User: What chemical problem does this site on the TIGR02450 family Trp-rich protein from Gammaproteobacteria pose for an antibody Fv?

Target sequence: MNAIHPNKLKLSKWTARQPQHREKHFLVTKVSRDEKGGISSCQLEAVISKKIYHIDWRQLRDSKTWLQGWQ

Starting Fv: VH: EVQLQQSGPELVKPGASVKISCKASGYTLTDSFMNWVKQSHGKSLEWIGDIFDGIDHISYNQKFKARATLTVDKSSSTAYMELRSLTSEDSAVYYCVKTDIIRDVRYYTAVWGTGTTVTVSS VL: DIVMTQSPASLAVSLGQRATISCRASKSLSRDTRNFLHWYQQKPGQPPKLLIYLASNLASGVPVRFSGSGSGTDFTLNIHPVEEEDVATYYCQHTLELPYTFGSGTKLEIK

Folding the sequences together gives this model.
Amino acid sequence: MNAIHPNKLKLSKWTARQPQHREKHFLVTKVSRDEKGGISSCQLEAVISKKIYHIDWRQLRDSKTWLQGWQ
Amino acid sequence: EVQLQQSGPELVKPGASVKISCKASGYTLTDSFMNWVKQSHGKSLEWIGDIFDGIDHISYNQKFKARATLTVDKSSSTAYMELRSLTSEDSAVYYCVKTDIIRDVRYYTAVWGTGTTVTVSS
Amino acid sequence: DIVMTQSPASLAVSLGQRATISCRASKSLSRDTRNFLHWYQQKPGQPPKLLIYLASNLASGVPVRFSGSGSGTDFTLNIHPVEEEDVATYYCQHTLELPYTFGSGTKLEIK
């Protein structure tokens, strides 16, 4: 399980273990919070294609899917 | 402050190669895109390719792919573009251009180098 | 390749008036609510400088008399009021997909 704190999500760097559509390296570019301070949205951007995915940030804890950093 | 200092003018013969340098300061060279752009006749702009060394990325405009090579030397913070098999049509000003990774959906930057004039003489 | 069509090729404007420069792309530049269209200024003897990014955002240090608008395939750079230091050639560029391409430029002069 990857160790990531919600306050350190923005600008965090990620590598997909099984890249799709030649998208391997990603950056968290936007994190939005609701009125209670919980994360309401997390945008993960593919570095090469610039495509934005709206994800549940807790998906990044899955070390079978994601590596921390650009590897 | 980001600065990109390019090597000086080149006068070369047809069929030769040229290797242009772009020394970066004010940021980590391997952590962003370095682009190369050709400007012909003081107006026509063409994108040659880019390199993002930190993720082992290099891409080329197909027009230049057979003749251009982009590299980075981390130790000297210098990016290079080599262009081979030169013709008179390659006479131009060549720019390196740093473009940032988007940090927000509404953010983008581009910083241009000083330019390198290449003249291919017969 | 996405073709970037810029008009006019040259433009002469009186000091204090409005300059309007058009850029049209052969394919929509919109992805995920962003328009991957940028405007550059190139003064004589200098490298280009970023003016407007992502269609409508003012780059750092650029005066507010510059503005960008448009979406999809049609984009506009406005300069109002035009000042003497605005004498330059202006280029649009897309960064949606490879290869990135530029418009042919619009030369602005003071009449």

Model: It mixes greasy and charged surfaces. The target's loops present V47, I48 and W70, while its strands carry K13, E45 and K50, so a binder must cover hydrophobic side chains without stranding charges. All verdicts on binding here come from computed structures, with nothing measured. Numbering is sequential along each chain, with HC and LC marking the binder's heavy and light chains.

User: What happens with HC F33L/R103L plus LC R31K/R34K?

Model: The set comes out far behind the starting design in the prediction. Originally, HC F33 rests against target V47 and I48, and HC R103 against L11. LC R31 hydrogen-bonds to the target's S49 backbone, while LC R34 pairs with E45, bonds to the K50 backbone and contacts I52. The variant has no reliable placement. Lysine keeps arginine's charge but may not reproduce its hydrogen bonds, though no single substitution can be blamed.

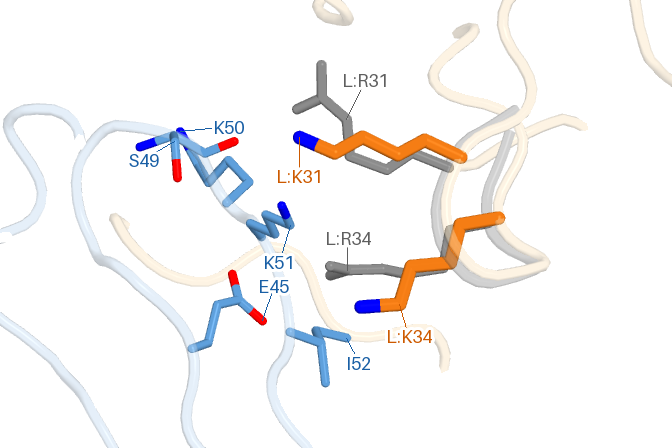
LC R34K/R31K overlaid on the earlier pose near target E45, S49, K50, K51 and I52, with old side chains gray, new ones orange and target residues blue. Dashes in these pictures mark polar contacts in a single prediction; the text goes by what most predictions agree on, which may be fewer bonds.

User: How about HC D31Q/V105N?

Model: This pair is expected to hurt badly. HC D31 only grazes target K13, and HC V105 grazes Q43 and I52. With both replaced by amides, the binding arrangement becomes uncertain. Losing an acid near a lysine may matter, but such faint contacts hardly explain the drop.

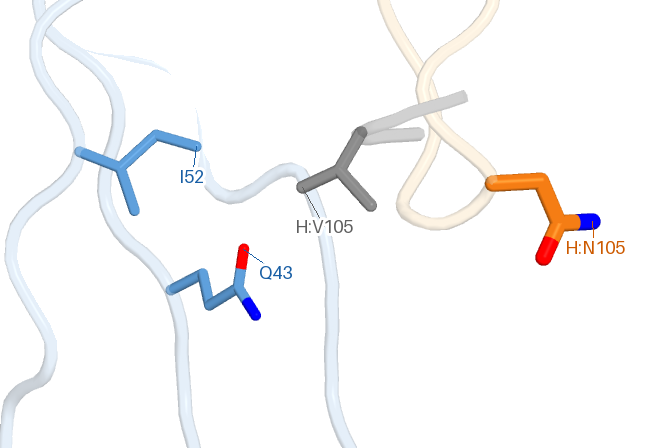
HC V105N overlaid on the earlier pose, with target Q43 and I52.

User: And HC R103L with LC R34N?

Model: Again the prediction falls far behind, and it yields no trustworthy pose. Leucine replaces the arginine lying on target L11, and a short, neutral asparagine replaces the one reaching E45 and the K50 backbone. Losing that salt bridge is a plausible cause, but both positions change together.

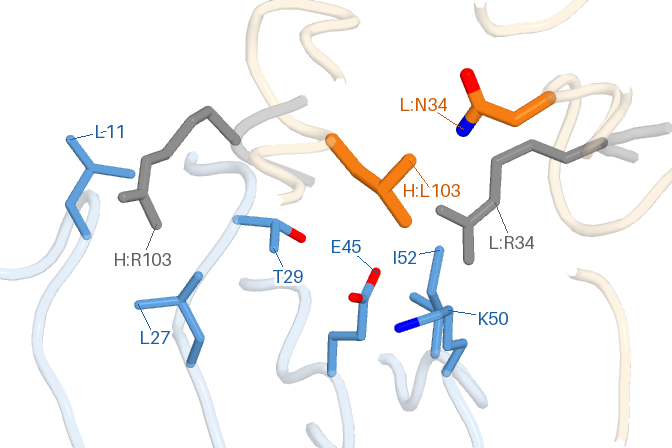
HC R103L and LC R34N, with target L11, L27, T29, E45, K50 and I52.

User: What does HC F52L do alone?

Model: It is expected to hurt. The phenylalanine in CDR-H2 lies against target V47 and W70, whereas leucine merely brushes V47. HC I102 picks up E45 and K50, but LC R34 loses its contact with I52. A broad ring seems to span this hydrophobic patch better than a smaller, branched side chain.

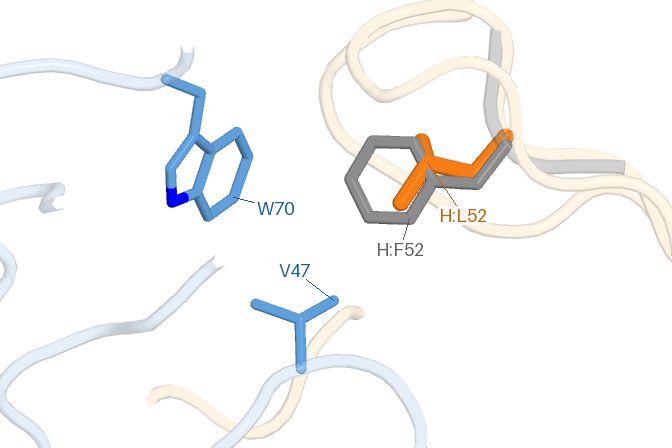
HC F52L, with target V47 and W70.

User: Next, HC D104Y?

Model: That trial comes out behind in the prediction. The CDR-H3 aspartate lightly touches target K10 and T29, and with tyrosine the complex cannot be placed confidently. Added bulk or lost charge near the lysine could be responsible.

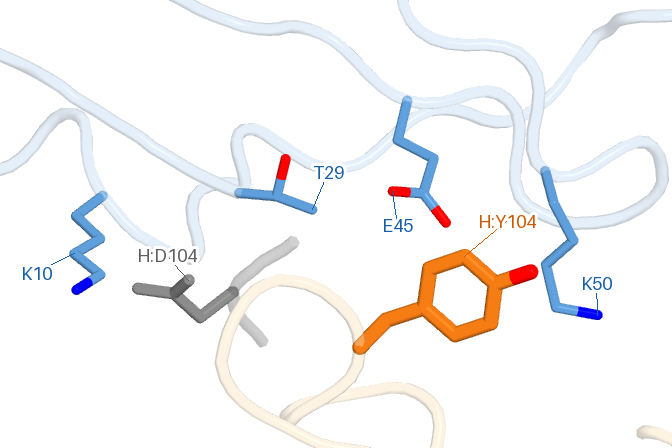
HC D104Y overlaid on the earlier pose, with target K10, T29, E45 and K50.

User: What about LC Y100D?

Model: The prediction is essentially level, so the starting design remains the running best. The CDR-L3 tyrosine skims target K50, and aspartate makes no lasting contact. Placing an acid near a lysine evidently does not guarantee a salt bridge.

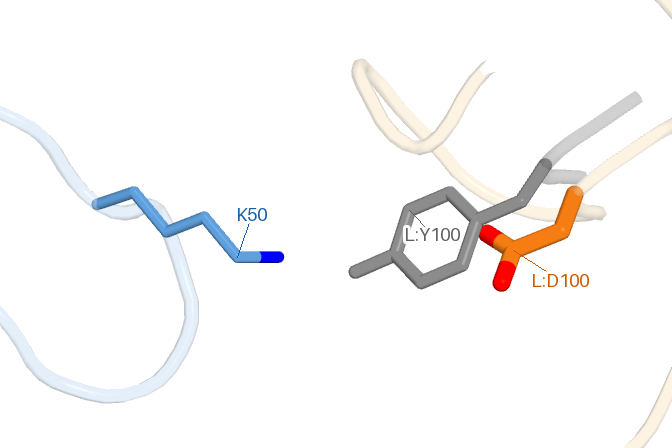
LC Y100D, with target K50.

User: How does HC I58T fare?

Model: It comes out ahead in the prediction and becomes the running best. Neither isoleucine nor threonine at this CDR-H2 position holds a contact with the target, so the contacts leave the gain unexplained. An indirect effect on the loop is possible.

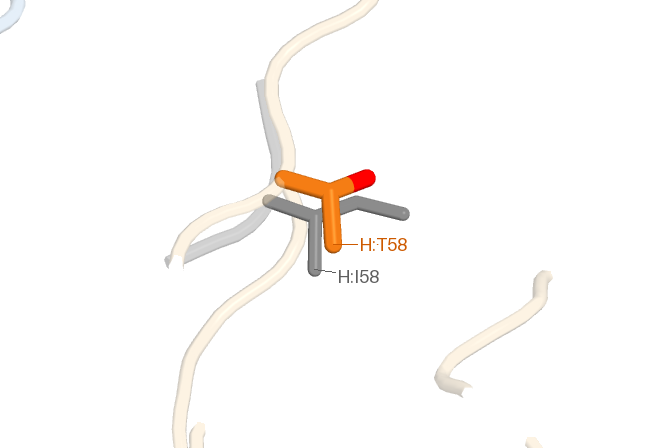
HC I58T, with no target residue near enough to draw.

User: And adding HC G54A with LC T95D?

Model: Together they are expected to help, and both join the running best. Neither original residue has a steady target contact. Now HC A54 grazes target W70, and LC D95 in CDR-L3 makes both a salt bridge and a backbone hydrogen bond with K50. That well-placed charge looks the likelier contributor, although the trial does not separate the two.

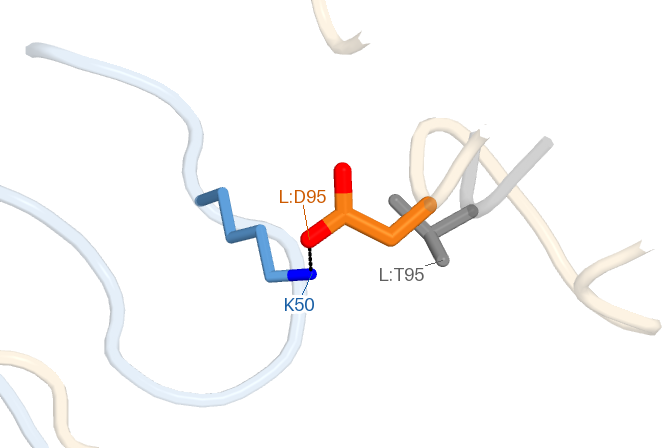
LC T95D, with target K50.

User: What comes of HC D31M with LC R31E?

Model: The pair lands far behind the running best in the prediction. In that design, HC D31 forms a salt bridge with target K13, which methionine trades for contact with W70. LC R31 bonds to the S49 backbone and leans on K51, while glutamate only brushes K51. Two polar links disappear, and the new hydrophobic contact apparently cannot compensate.

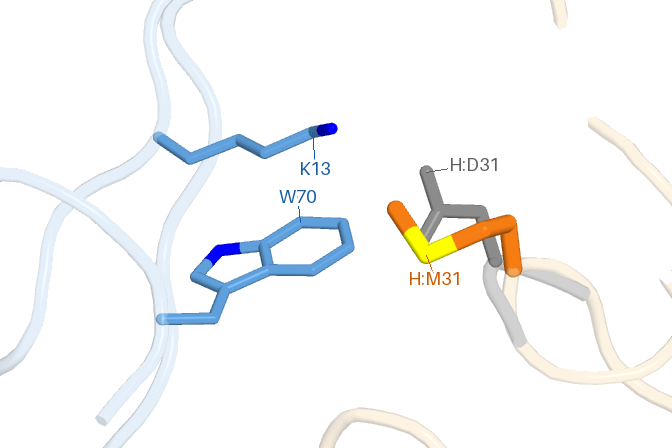
HC D31M, with target K13 and W70.

User: Take HC I102R plus LC D32R/R34H/F36M.

Model: These are expected to hurt severely. Beforehand, HC I102 skims target L11 and L27, LC D32 contacts I52 and bonds to its backbone, LC R34 engages E45, K50 and I52, and LC F36 lies against K50. None of the replacements keeps a steady contact. HC I101 also loses V47, and LC D95 its backbone hydrogen bond to K50. CDR-L1 appears to lose its hold on the target strand, perhaps worsened by new positive charges near a lysine-rich surface.

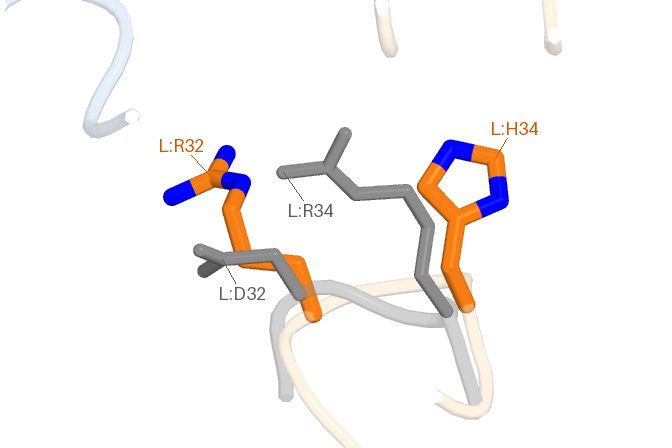
LC D32R/R34H, with the old binder overlaid on the new pose and no target residue near enough to draw.

User: What about HC D31F/F33Y plus LC R31E/D32G?

Model: This combination comes out far behind in the prediction, with no dependable pose. It replaces the acid paired with target K13, adds a hydroxyl to the ring on V47 and I48, and changes both residues bonding to the S49 and I52 backbones. Any of these could matter, though every trial replacing HC D31 so far has done poorly.

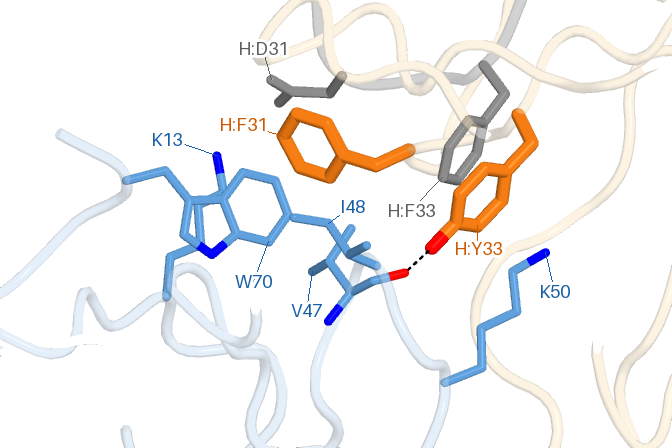
HC F33Y/D31F, with target K13, V47, I48, K50 and W70.

User: And LC Y100W?

Model: Tryptophan is expected to hurt. Tyrosine's light touch on target K50 vanishes, although HC I102 gains contact with L11. Aspartate lost the same touch without a penalty, so the larger ring's bulk is the more plausible problem.

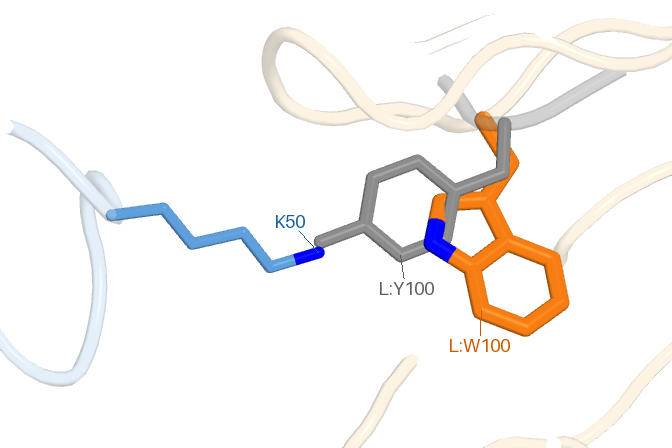
LC Y100W, with target K50.

User: Does HC D53A change anything?

Model: It comes out behind in the prediction. Neither residue steadily contacts the target, and HC A54 and I101 even gain packing on target W70 and L27, respectively. The contacts do not account for the loss, though the aspartate may help shape CDR-H2.

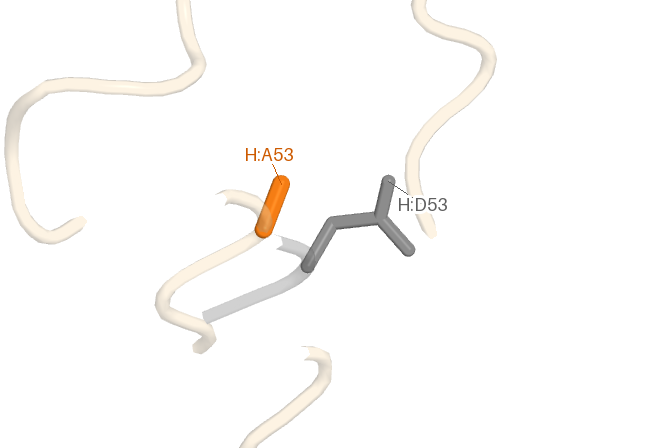
HC D53A, with no target residue near enough to draw.

User: How about HC F52Y/I55R/I101L plus LC D95E?

Model: Expect these to hurt greatly, as the prediction falls far behind and settles on no credible pose. In the running best, HC F52 covers target V47 and W70, HC I55 touches both plus H25 and I48, HC I101 meets V47, and LC D95 holds K50. Putting arginine into that hydrophobic cluster looks costly, but the subtler substitutions may also disturb the fit.

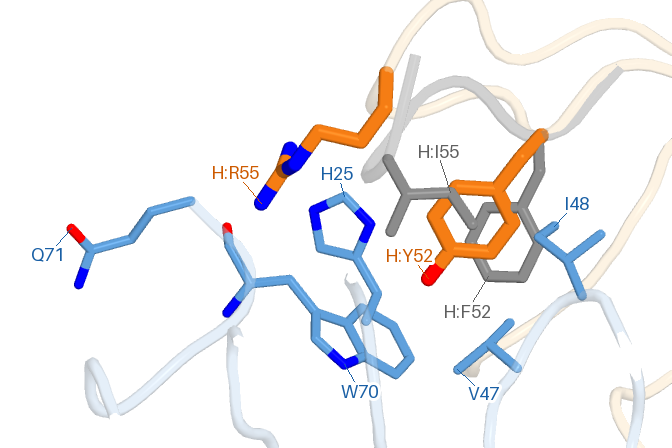
HC I55R/F52Y overlaid on the earlier pose, with target H25, V47, I48, W70 and Q71.

User: And HC A110I plus LC S30L/D32S/L98S?

Model: This set comes out ahead in the prediction and becomes the running best. LC S32 keeps aspartate's contact with target I52 and the hydrogen bond to its backbone, suggesting that neither needs a negative charge. The other three positions have no steady target contact before or after, so the source of the gain is unclear.

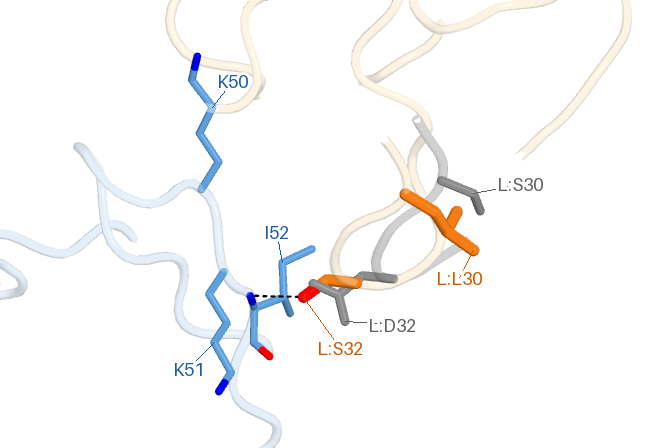
LC D32S/S30L, with target K50, K51 and I52.

User: Which design is best overall?

Model: The one carrying HC G54A/I58T/A110I and LC S30L/D32S/T95D/L98S. It comes out far ahead of the start in the prediction, with moderate confidence in its modelled interface.

Final Fv: VH: EVQLQQSGPELVKPGASVKISCKASGYTLTDSFMNWVKQSHGKSLEWIGDIFDAIDHTSYNQKFKARATLTVDKSSSTAYMELRSLTSEDSAVYYCVKTDIIRDVRYYTIVWGTGTTVTVSS VL: DIVMTQSPASLAVSLGQRATISCRASKSLLRSTRNFLHWYQQKPGQPPKLLIYLASNLASGVPVRFSGSGSGTDFTLNIHPVEEEDVATYYCQHDLESPYTFGSGTKLEIK

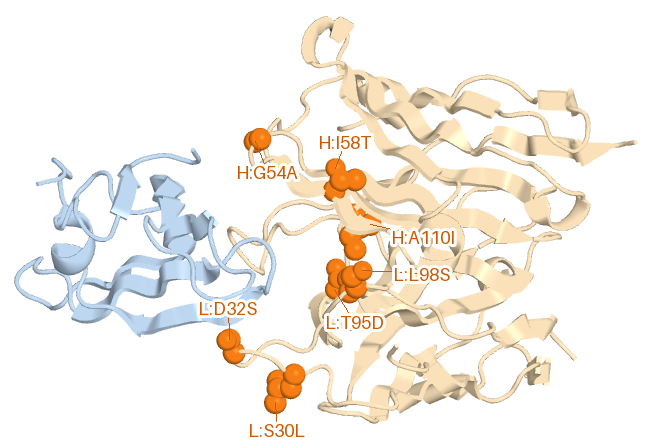
The whole final complex, with the target pale blue, the binder pale orange and side chains differing from the start as orange spheres.

User: So what does this target want from a binder?

Model: The predictions favor hydrophobic cover for target V47, I48 and W70, supplied by aromatic HC F33 and F52 and aliphatic I55, with HC A54, H57 and I101 alongside. They also favor polar partners around it: aspartates at HC 31 and LC 95 for target K13 and K50, arginine at LC 34 for E45 and the K50 backbone, arginine at LC 31 for the S49 backbone, and a small polar residue at LC 32 for I52. LC F36 and HC R103 add packing on K50 and L11. Much of this rests on grouped substitutions, so individual roles are inferred.

Single substitutions argue against shrinking HC F52 to leucine, enlarging LC Y100 to tryptophan, or swapping HC D53 for alanine or D104 for tyrosine. Grouped ones caution against replacing the CDR-L1 arginines or HC D31, and against putting charge into the hydrophobic cluster.